Designing a nanobody against a DUF6916 family protein from Longimicrobium sp.

Target sequence: MPRLGAEPGTYDDFTIDRFLPRVGEVFHVVGEASEPIAILLSEITRLASDDSPIRTRMPFSLVFHAPPGVRLEQQIYRVENPEMEPFDCFLVPIGPDPFGMRFEAVYT

Starting nanobody (VHH) sequence: DVQLQESGGGLVQAGGSLRLSCAASGSVSSFNAMGWWRQAPGKEREFVARIRSDGSTLLADSVKGRFTISIDSAENTLALQMNRLKPEDTAVYYCFAATFRVYWGQGTQVTVSS

Folding the sequences together gives this model.
């Protein structure tokens, strides 16, 4: 359940169910370079096992992978995917792994 | 844990066809999506195609009209039919399956000679 009064397509509107079908799909960070930067939604993690009784969103995190040379500072980026409306996403670099650079978005 | 094994790669002349298969240790119907990415020499991995559990498909523009993605529930495999192959299609092709996370196969080499 999204937070009470959330505007569609904003931080407070998003729930884990909006992203689960997109795991394994490419998103694009737009407006940062001459070409969109492809990032792969590679993992979603639930961050709590219990809920507030009524209106608390289940907290979750998203991990995106980008090519090894991609550098994105910790900030809000415009992100697109064909199956979703474009949205603003706070991405935090969390260090590389063997598949590339990793960025986390946390929804509490 | 999910294990994926690709097969069907090889050497083919331009204009030819190949069919890749991906066997999964779990039921293919249990995934949100399955699909293929590829990595050409000296390039980053790129998306090729995916199929969702509801049967809807998405293909990269570079392969639309030439590649077809499907699931064979009876064989519990994902397939990629690749037609009218071009040298630009030369890459290692990786199968993936998605739940709350992505699982990757080891990759299979496809080489398209001119």
């Amino acid at each position: 359940m999204p937070r009470l009064g959330a505007e569609p397509g904003t931080y407070d509107d998003f729930t884990i169910d909006r992203f689960l079908p997109r795991v394994g799909e490419v998103f694009h960070v737009v407006g940062e370079a001459s070409e969109p930067i492809a990032i792969l939604l590679s993992e979603i993690t639930r961050l709590a096992s219990d809920d507030s009784p009524i209106r608390t969103r289940m907290p979750f995190s998203l991990v995106f992978h980008a090519p090894p040379g991609v550098r994105l500072e910790q900030q809000i980026y415009r992100v697109e995917n064909p199956e979703m409306e474009p949205f603003d996403c706070f991405l935090v670099p969390i260090g590389p792994d063997p598949f590339g650079m990793r960025f986390e978005a946390v929804y509490t | 844990d999910v294990q994926l094994q690709e097969s069907g790669g090889g050497l083919v002349q331009a204009g030819g066809s190949l069919r890749l298969s991906c066997a999964a240790s779990g039921s293919v119907s249990s995934f949100n999506a399955m699909g293929w990415w590829r990595q050409a020499p000296g390039k980053e991995r790129e998306f090729v195609a995916r199929i969702r559990s509801d049967g809807s498909t998405l293909l990269a523009d570079s392969v639309k009209g030439r590649f077809t993605i499907s699931i064979d529930s009876a064989e519990n495999t994902l397939a990629l039919q690749m037609n009218r192959l071009k040298p630009e299609d030369t890459a290692v092709y990786y199968c993936f399956a998605a739940t709350f996370r992505v699982y990757w196969g080891q990759g299979t080499q496809v080489t398209v000679s001119s």

The site on the target centers on two stretches of strand, Gly24 to Val26 and Leu40 to Arg46. Around them lie helical Leu20 and Pro21 and the loop residues Val23, Pro67, Pro68, Glu83 and Phe99. Both chains are numbered sequentially, so the nanobody's positions do not follow an antibody numbering scheme. All structures and binding effects described here come from computation, and none has been measured in a laboratory.

In the starting model, the binder's CDR3 runs alongside a target strand, with the backbones of Phe100 and Val102 hydrogen bonded to those of target Ile44 and Ser42. In the same loop, Phe96, Ala98 and Arg101 rest against target Gly24, Val23 and Glu43, respectively. Asn32 in CDR1 hydrogen bonds to the backbone of target Leu20. In CDR2, Arg50 and Arg52 form salt bridges with target Glu25, and Arg52 also pairs with Glu83, though both sit near the target's positively charged Arg22. The binder's framework touches the target through Trp37, Glu44, Arg45 and Trp104.

Each step makes one or more replacements in the incumbent, the best design so far, and is judged against it.

1. A98F is expected to reduce affinity. The binder's Ala98, in CDR3, sets its methyl group against target Val23, whereas with phenylalanine there the complex cannot be modelled with confidence. A plausible inference is that the space beside Val23 is too tight for an aromatic ring. The starting design remains the incumbent.

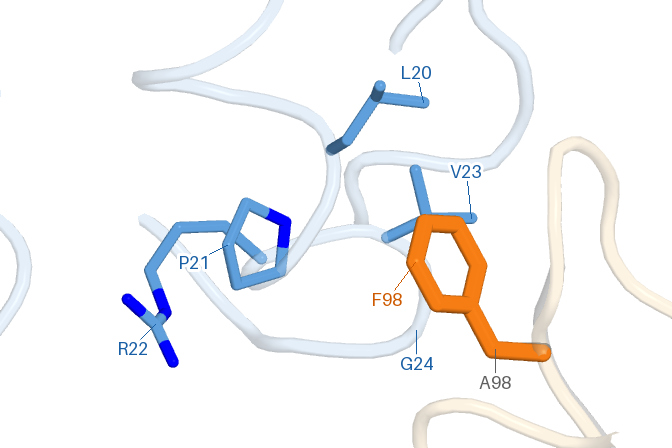
A98F, laid onto the earlier design's pose near target Leu20 to Gly24, with the old side chain in gray, the new one in orange and target residues in blue. Here and below, any dashes link polar atoms that lie close in one sampled model; some don't hold up in repeat predictions, and the text doesn't count them.

2. V102I is expected to enhance affinity. Valine at this CDR3 position lies against target Val23 and Ser42. Isoleucine keeps the contact and the backbone hydrogen bond with Ser42, and touches Gly24 and Leu40 in place of Val23, while the binder's Phe96 loses its contact with Gly24. Both amino acids are branched at the beta carbon and suit a strand, so the extra carbon probably helps by reaching nonpolar surface without disturbing the backbone pairing. This variant becomes the incumbent.

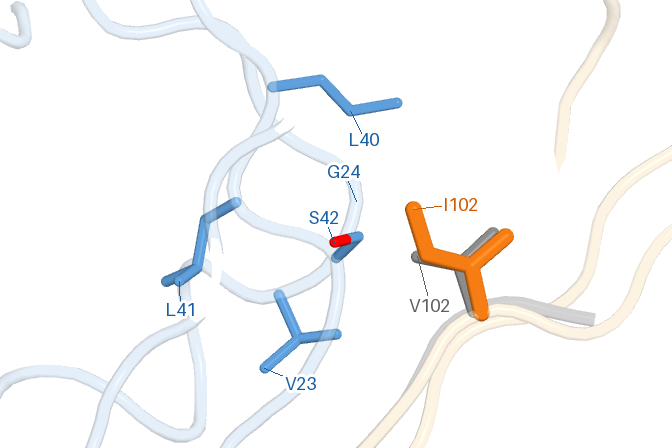
V102I beside target Val23, Gly24, Leu40, Leu41 and Ser42.

3. S29D leaves predicted affinity essentially unchanged. Neither serine nor aspartate at this CDR1 position makes a lasting contact with the target, so the added negative charge appears to have no partner. The incumbent keeps Ser29.

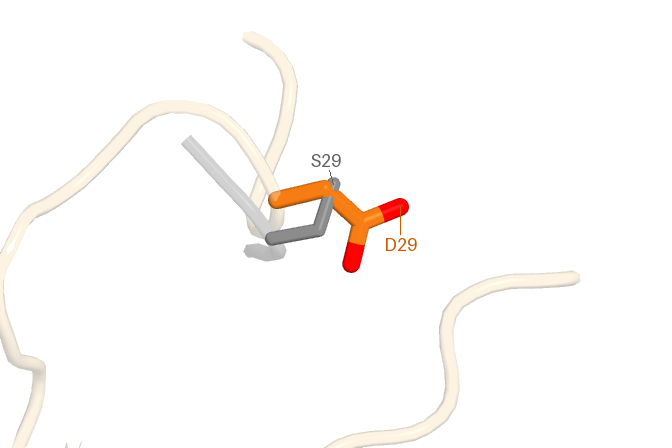
S29D, with no target residue close enough to be drawn.

4. R101T is expected to reduce affinity sharply. The binder's Arg101 lies against target Glu43, between the CDR3 residues that pair with the target's backbone, and the threonine variant has no reliable bound arrangement. The arginine contact is one of packing, with no salt bridge evident. Its long side chain may cover the neighboring strand in a way that threonine cannot, and its positive charge may suit the acidic surroundings. Arg101 stays.

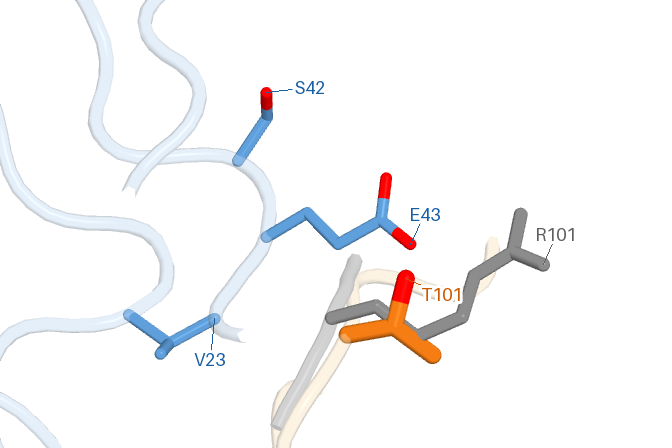
R101T near target Val23, Ser42 and Glu43.

5. With F100L, affinity is expected to fall. Leucine preserves the backbone hydrogen bond that the binder's Phe100 makes with target Ile44, and it adds packing against target Leu20. These contacts do not explain the decline, and they show that an extra hydrophobic contact need not improve a design. The replacement is dropped.

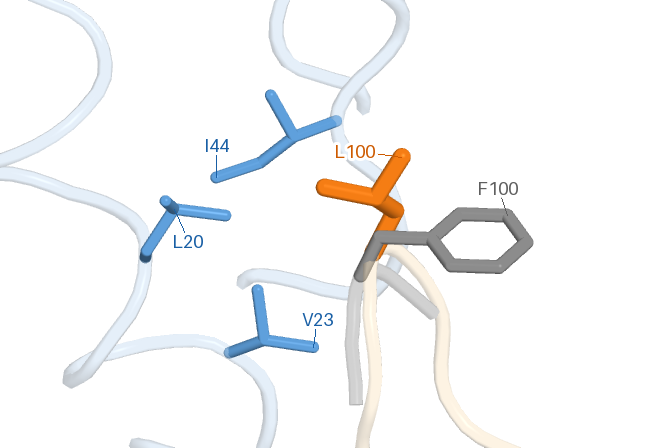
F100L beside target Leu20, Val23 and Ile44.

6. R50S is expected to reduce affinity. The binder's Arg50 reaches from CDR2 to form a salt bridge with target Glu25, while the short, neutral serine has no steady contact with the target. Losing both reach and complementary charge is the likely cost, although this replacement cannot separate the two. The incumbent retains Arg50.

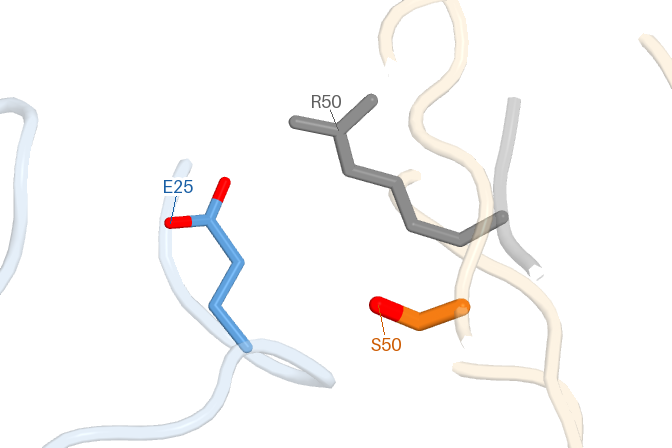
R50S opposite target Glu25.

7. For R101G, the expected reduction in affinity is large. Removing the side chain takes away the binder's packing against target Glu43, and no dependable model of the complex emerges. Glycine could also loosen CDR3, but strand-friendly threonine fares badly here too. The simpler reading is that arginine's length, its charge or both are needed, and it is kept.

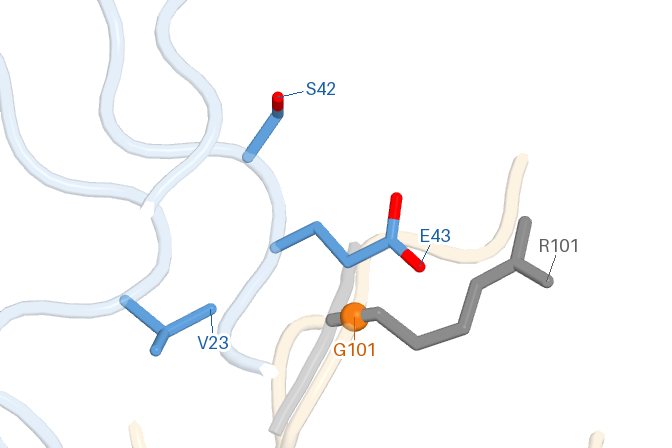
R101G near target Val23, Ser42 and Glu43.

8. R52K makes no appreciable difference to predicted affinity. Arginine at this CDR2 position forms salt bridges with target Glu25 and Glu83 and packs against the latter. Lysine loses these interactions and remains near the like charge of target Arg22, and the binder's Arg50 also loses its bridge to Glu25. These salt bridges therefore seem to be worth little on balance, perhaps because they are exposed to water. That also suggests the cost of R50S involves more than a lost bridge. The incumbent stands.

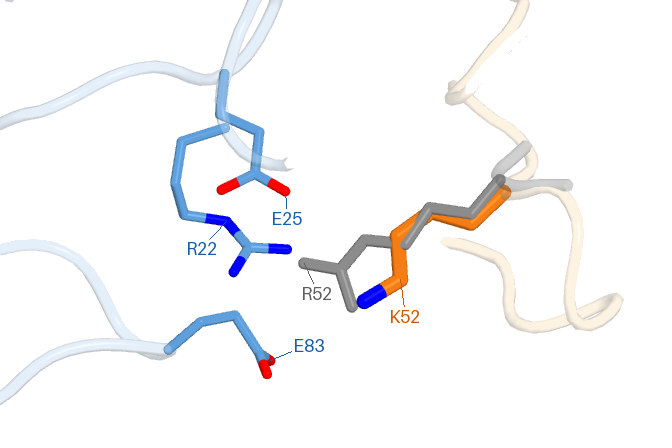
R52K among target Arg22, Glu25 and Glu83.

9. Together, N32L, F100W and I102M are expected to reduce affinity greatly. In the incumbent, Asn32 hydrogen bonds to the backbone of target Leu20, Phe100 pairs with Ile44, and Ile102 pairs with Ser42 while touching Gly24 and Leu40. The variant cannot be placed on the target with confidence. It removes a polar amide, enlarges a ring and swaps a branched side chain for a flexible one, and this step alone cannot say which matters. None is carried forward.

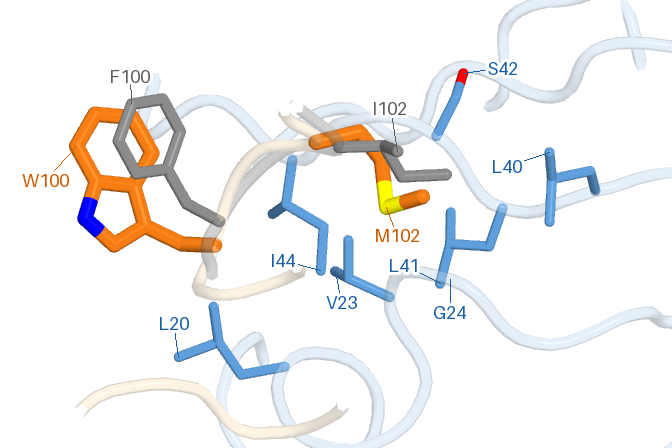
F100W and I102M, laid onto the earlier design's pose near target Leu20, Val23, Gly24, Leu40, Ser42 and Ile44.

10. A98V is expected to reduce affinity by a wide margin. The binder's alanine fits against target Val23, but with valine the bound position becomes uncertain. Both valine and phenylalanine are hydrophobic and larger than alanine, which points to a lack of room, even for a modest increase in size. Ala98 is retained.

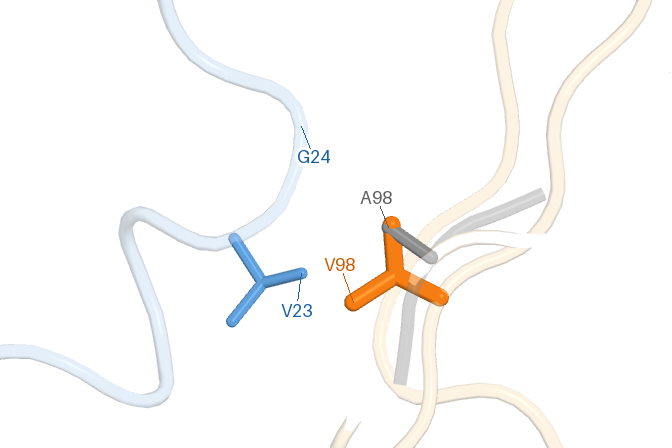
A98V beside target Val23 and Gly24.

11. After F100Q, predicted affinity is about the same. Glutamine keeps the backbone hydrogen bond to target Ile44. Elsewhere, the binder's Arg50 loses its salt bridge with target Glu25, and Arg52 no longer packs against Glu83. Since a polar side chain matches phenylalanine while leucine falls short, hydrophobicity does not seem to be what position 100 requires. The incumbent keeps Phe100.

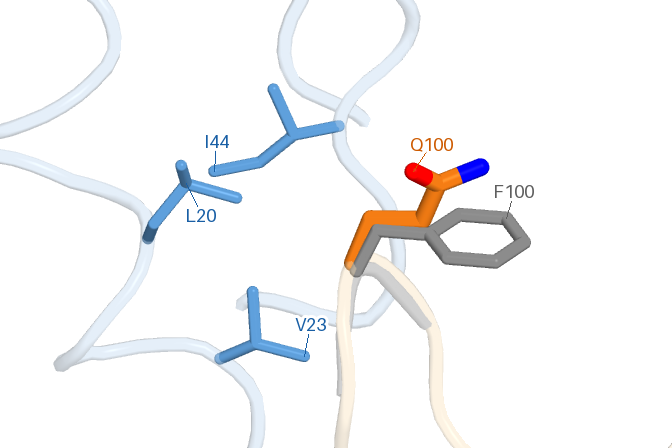
F100Q beside target Leu20, Val23 and Ile44.

12. N32L on its own is expected to reduce affinity severely. The binder's Asn32 hydrogen bonds to the backbone of target Leu20, which a leucine side chain cannot do, and the variant yields no trustworthy model of the complex. Leucine may be too bulky or too nonpolar for this spot, or may alter the shape of CDR1. This replacement could by itself account for step 9, which leaves the effects of F100W and I102M unknown. Asn32 stays.

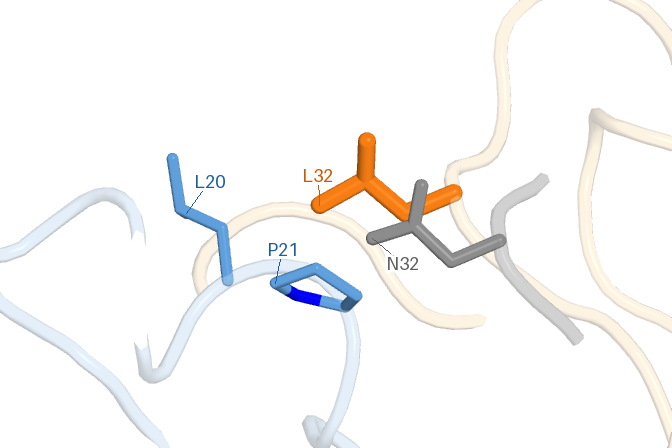
N32L near target Leu20 and Pro21.

13. F100K is expected to bring a steep reduction in affinity. The incumbent's backbone pairing at this position with target Ile44 gives way to an uncertain binding arrangement. Neutral glutamine is tolerated, so polarity alone is an unlikely cause. Repulsion between lysine and the nearby target Arg46 is a more plausible one. The incumbent is unchanged.

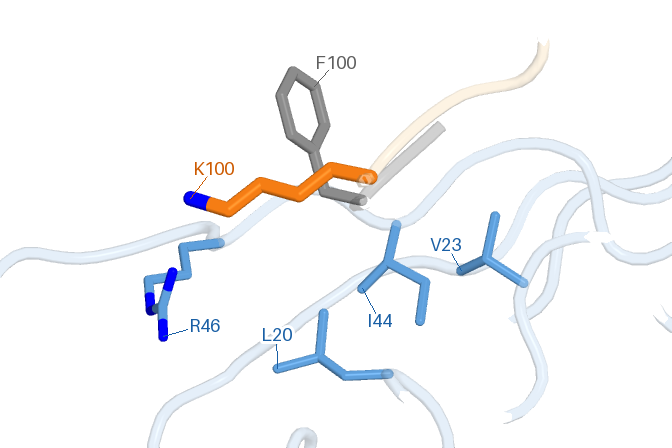
F100K near target Leu20, Val23, Ile44 and Arg46.

14. R52Y is expected to enhance affinity. Tyrosine gives up arginine's salt bridges with target Glu25 and Glu83, hydrogen bonds to Glu25 instead, and removes a positive charge from beside target Arg22. The binder's Arg50 gains hydrogen bonds to the backbone of target Val23 and Gly24, while Asn32 loses its bond to Leu20. Relief of repulsion may contribute, which fits the lack of benefit from lysine, and so may the new bonds from Arg50. A gain without the Asn32 bond also suggests that N32L does more harm than simply breaking it. The Tyr52 variant is the new incumbent.

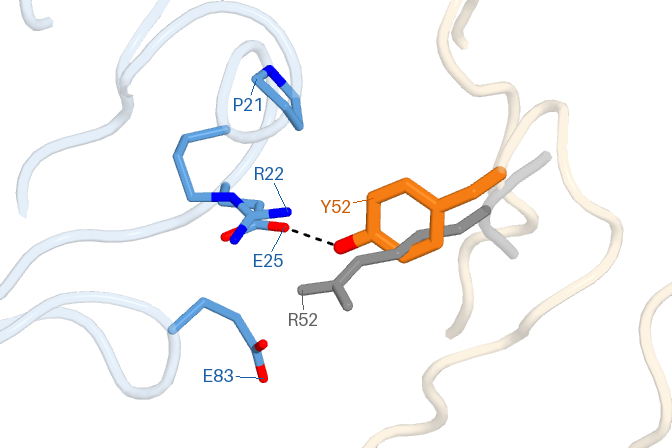
R52Y among target Pro21, Arg22, Glu25 and Glu83.

15. The combination of L58K, T99S and F100E is expected to enhance affinity. In the incumbent's model, Phe100 now rests against target Ile16, Leu20, Ile44 and Arg46. Glutamate keeps the Leu20 contact and the backbone bond to Ile44, and forms a salt bridge with Arg46. Lys58 in CDR2 grazes target Glu83, where leucine has no steady contact, and the binder's Ser99, like threonine, only brushes Leu20 and Val23. Elsewhere, Asn32 regains its bond to target Leu20, and Arg50 loses its bond to Val23. The new salt bridge is an appealing explanation given the result with F100K, but no replacement here is isolated, so the credit belongs to the set. All three enter the incumbent.

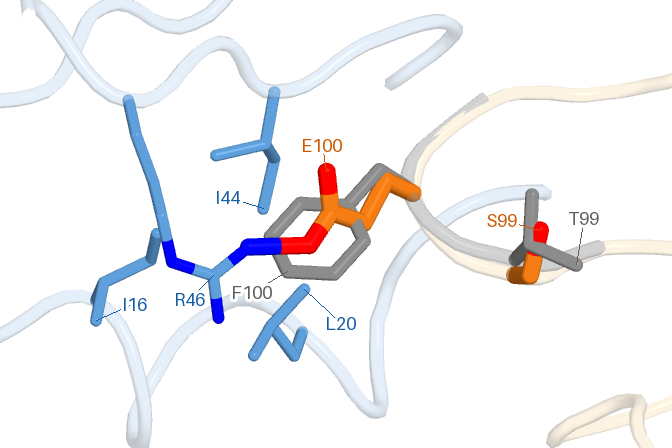
F100E and T99S near target Ile16, Leu20, Ile44 and Arg46.

16. A98G, E100F and I102Q together are expected to reduce affinity drastically. The binder loses the methyl group that meets target Val23, the carboxylate that pairs with Arg46, and the hydrophobic side chain that lies on Gly24 and Leu40. No convincing bound arrangement remains. Phe100 is compatible with earlier incumbents, which casts some suspicion on the other two replacements, but their effects cannot be separated. The set is discarded.

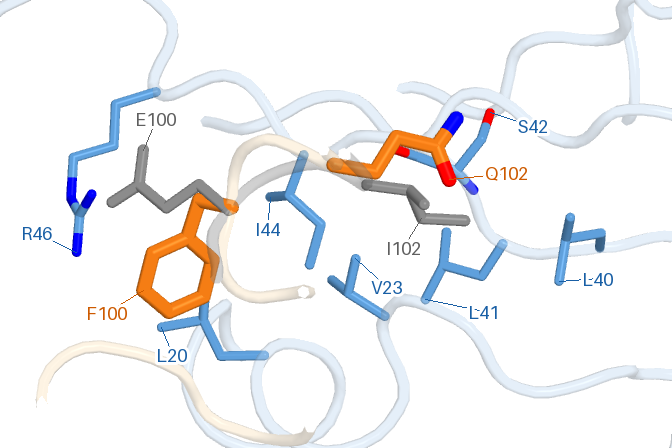
I102Q and E100F, laid onto the earlier design's pose near target Leu20, Val23, Leu40, Ser42, Ile44 and Arg46.

The best design overall comes from step 15 and carries R52Y, L58K, T99S, F100E and V102I. Its predicted affinity is far better than that of the starting nanobody, though confidence in the modelled interface is only moderate.

Final nanobody sequence: DVQLQESGGGLVQAGGSLRLSCAASGSVSSFNAMGWWRQAPGKEREFVARIYSDGSTKLADSVKGRFTISIDSAENTLALQMNRLKPEDTAVYYCFAASERIYWGQGTQVTVSS

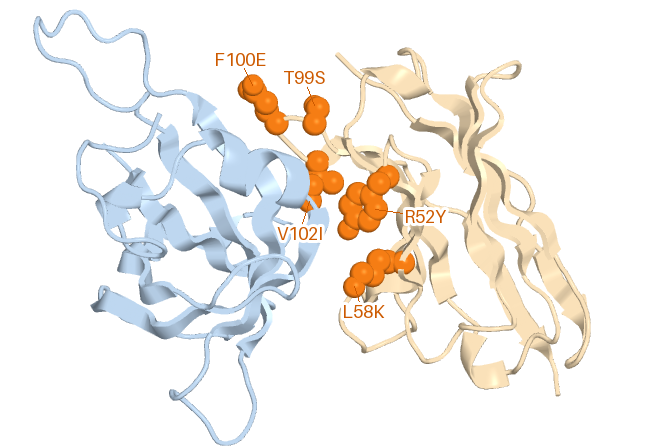
The whole final complex, with the target in pale blue, the binder in pale orange and the side chains that differ from the start as orange spheres.

For this target, the predictions favor a CDR3 that pairs its backbone with target Ser42 and Ile44 and presents well-matched side chains along that strand. Binder position 98 suits a small alanine against target Val23, position 101 a long arginine over Glu43, and position 102 a branched, hydrophobic isoleucine reaching Gly24 and Leu40. Position 100 accepts phenylalanine or glutamine, and the best design has glutamate there facing target Arg46, a gain seen only together with Lys58 and Ser99.

Outside CDR3, the predictions favor Asn32 near target Leu20, along with Arg50 and a neutral, hydrogen-bonding Tyr52 at target Glu25. The binder's framework residues Trp37, Glu44, Arg45 and Trp104 cover target Val26, Leu40, Pro67 and Phe99, but their preferences are untested. The changes to avoid, by the same predictions, are added bulk at binder position 98, short side chains at 50 or 101, leucine at 32 or 100, and a positive charge at 100 next to the target's Arg46.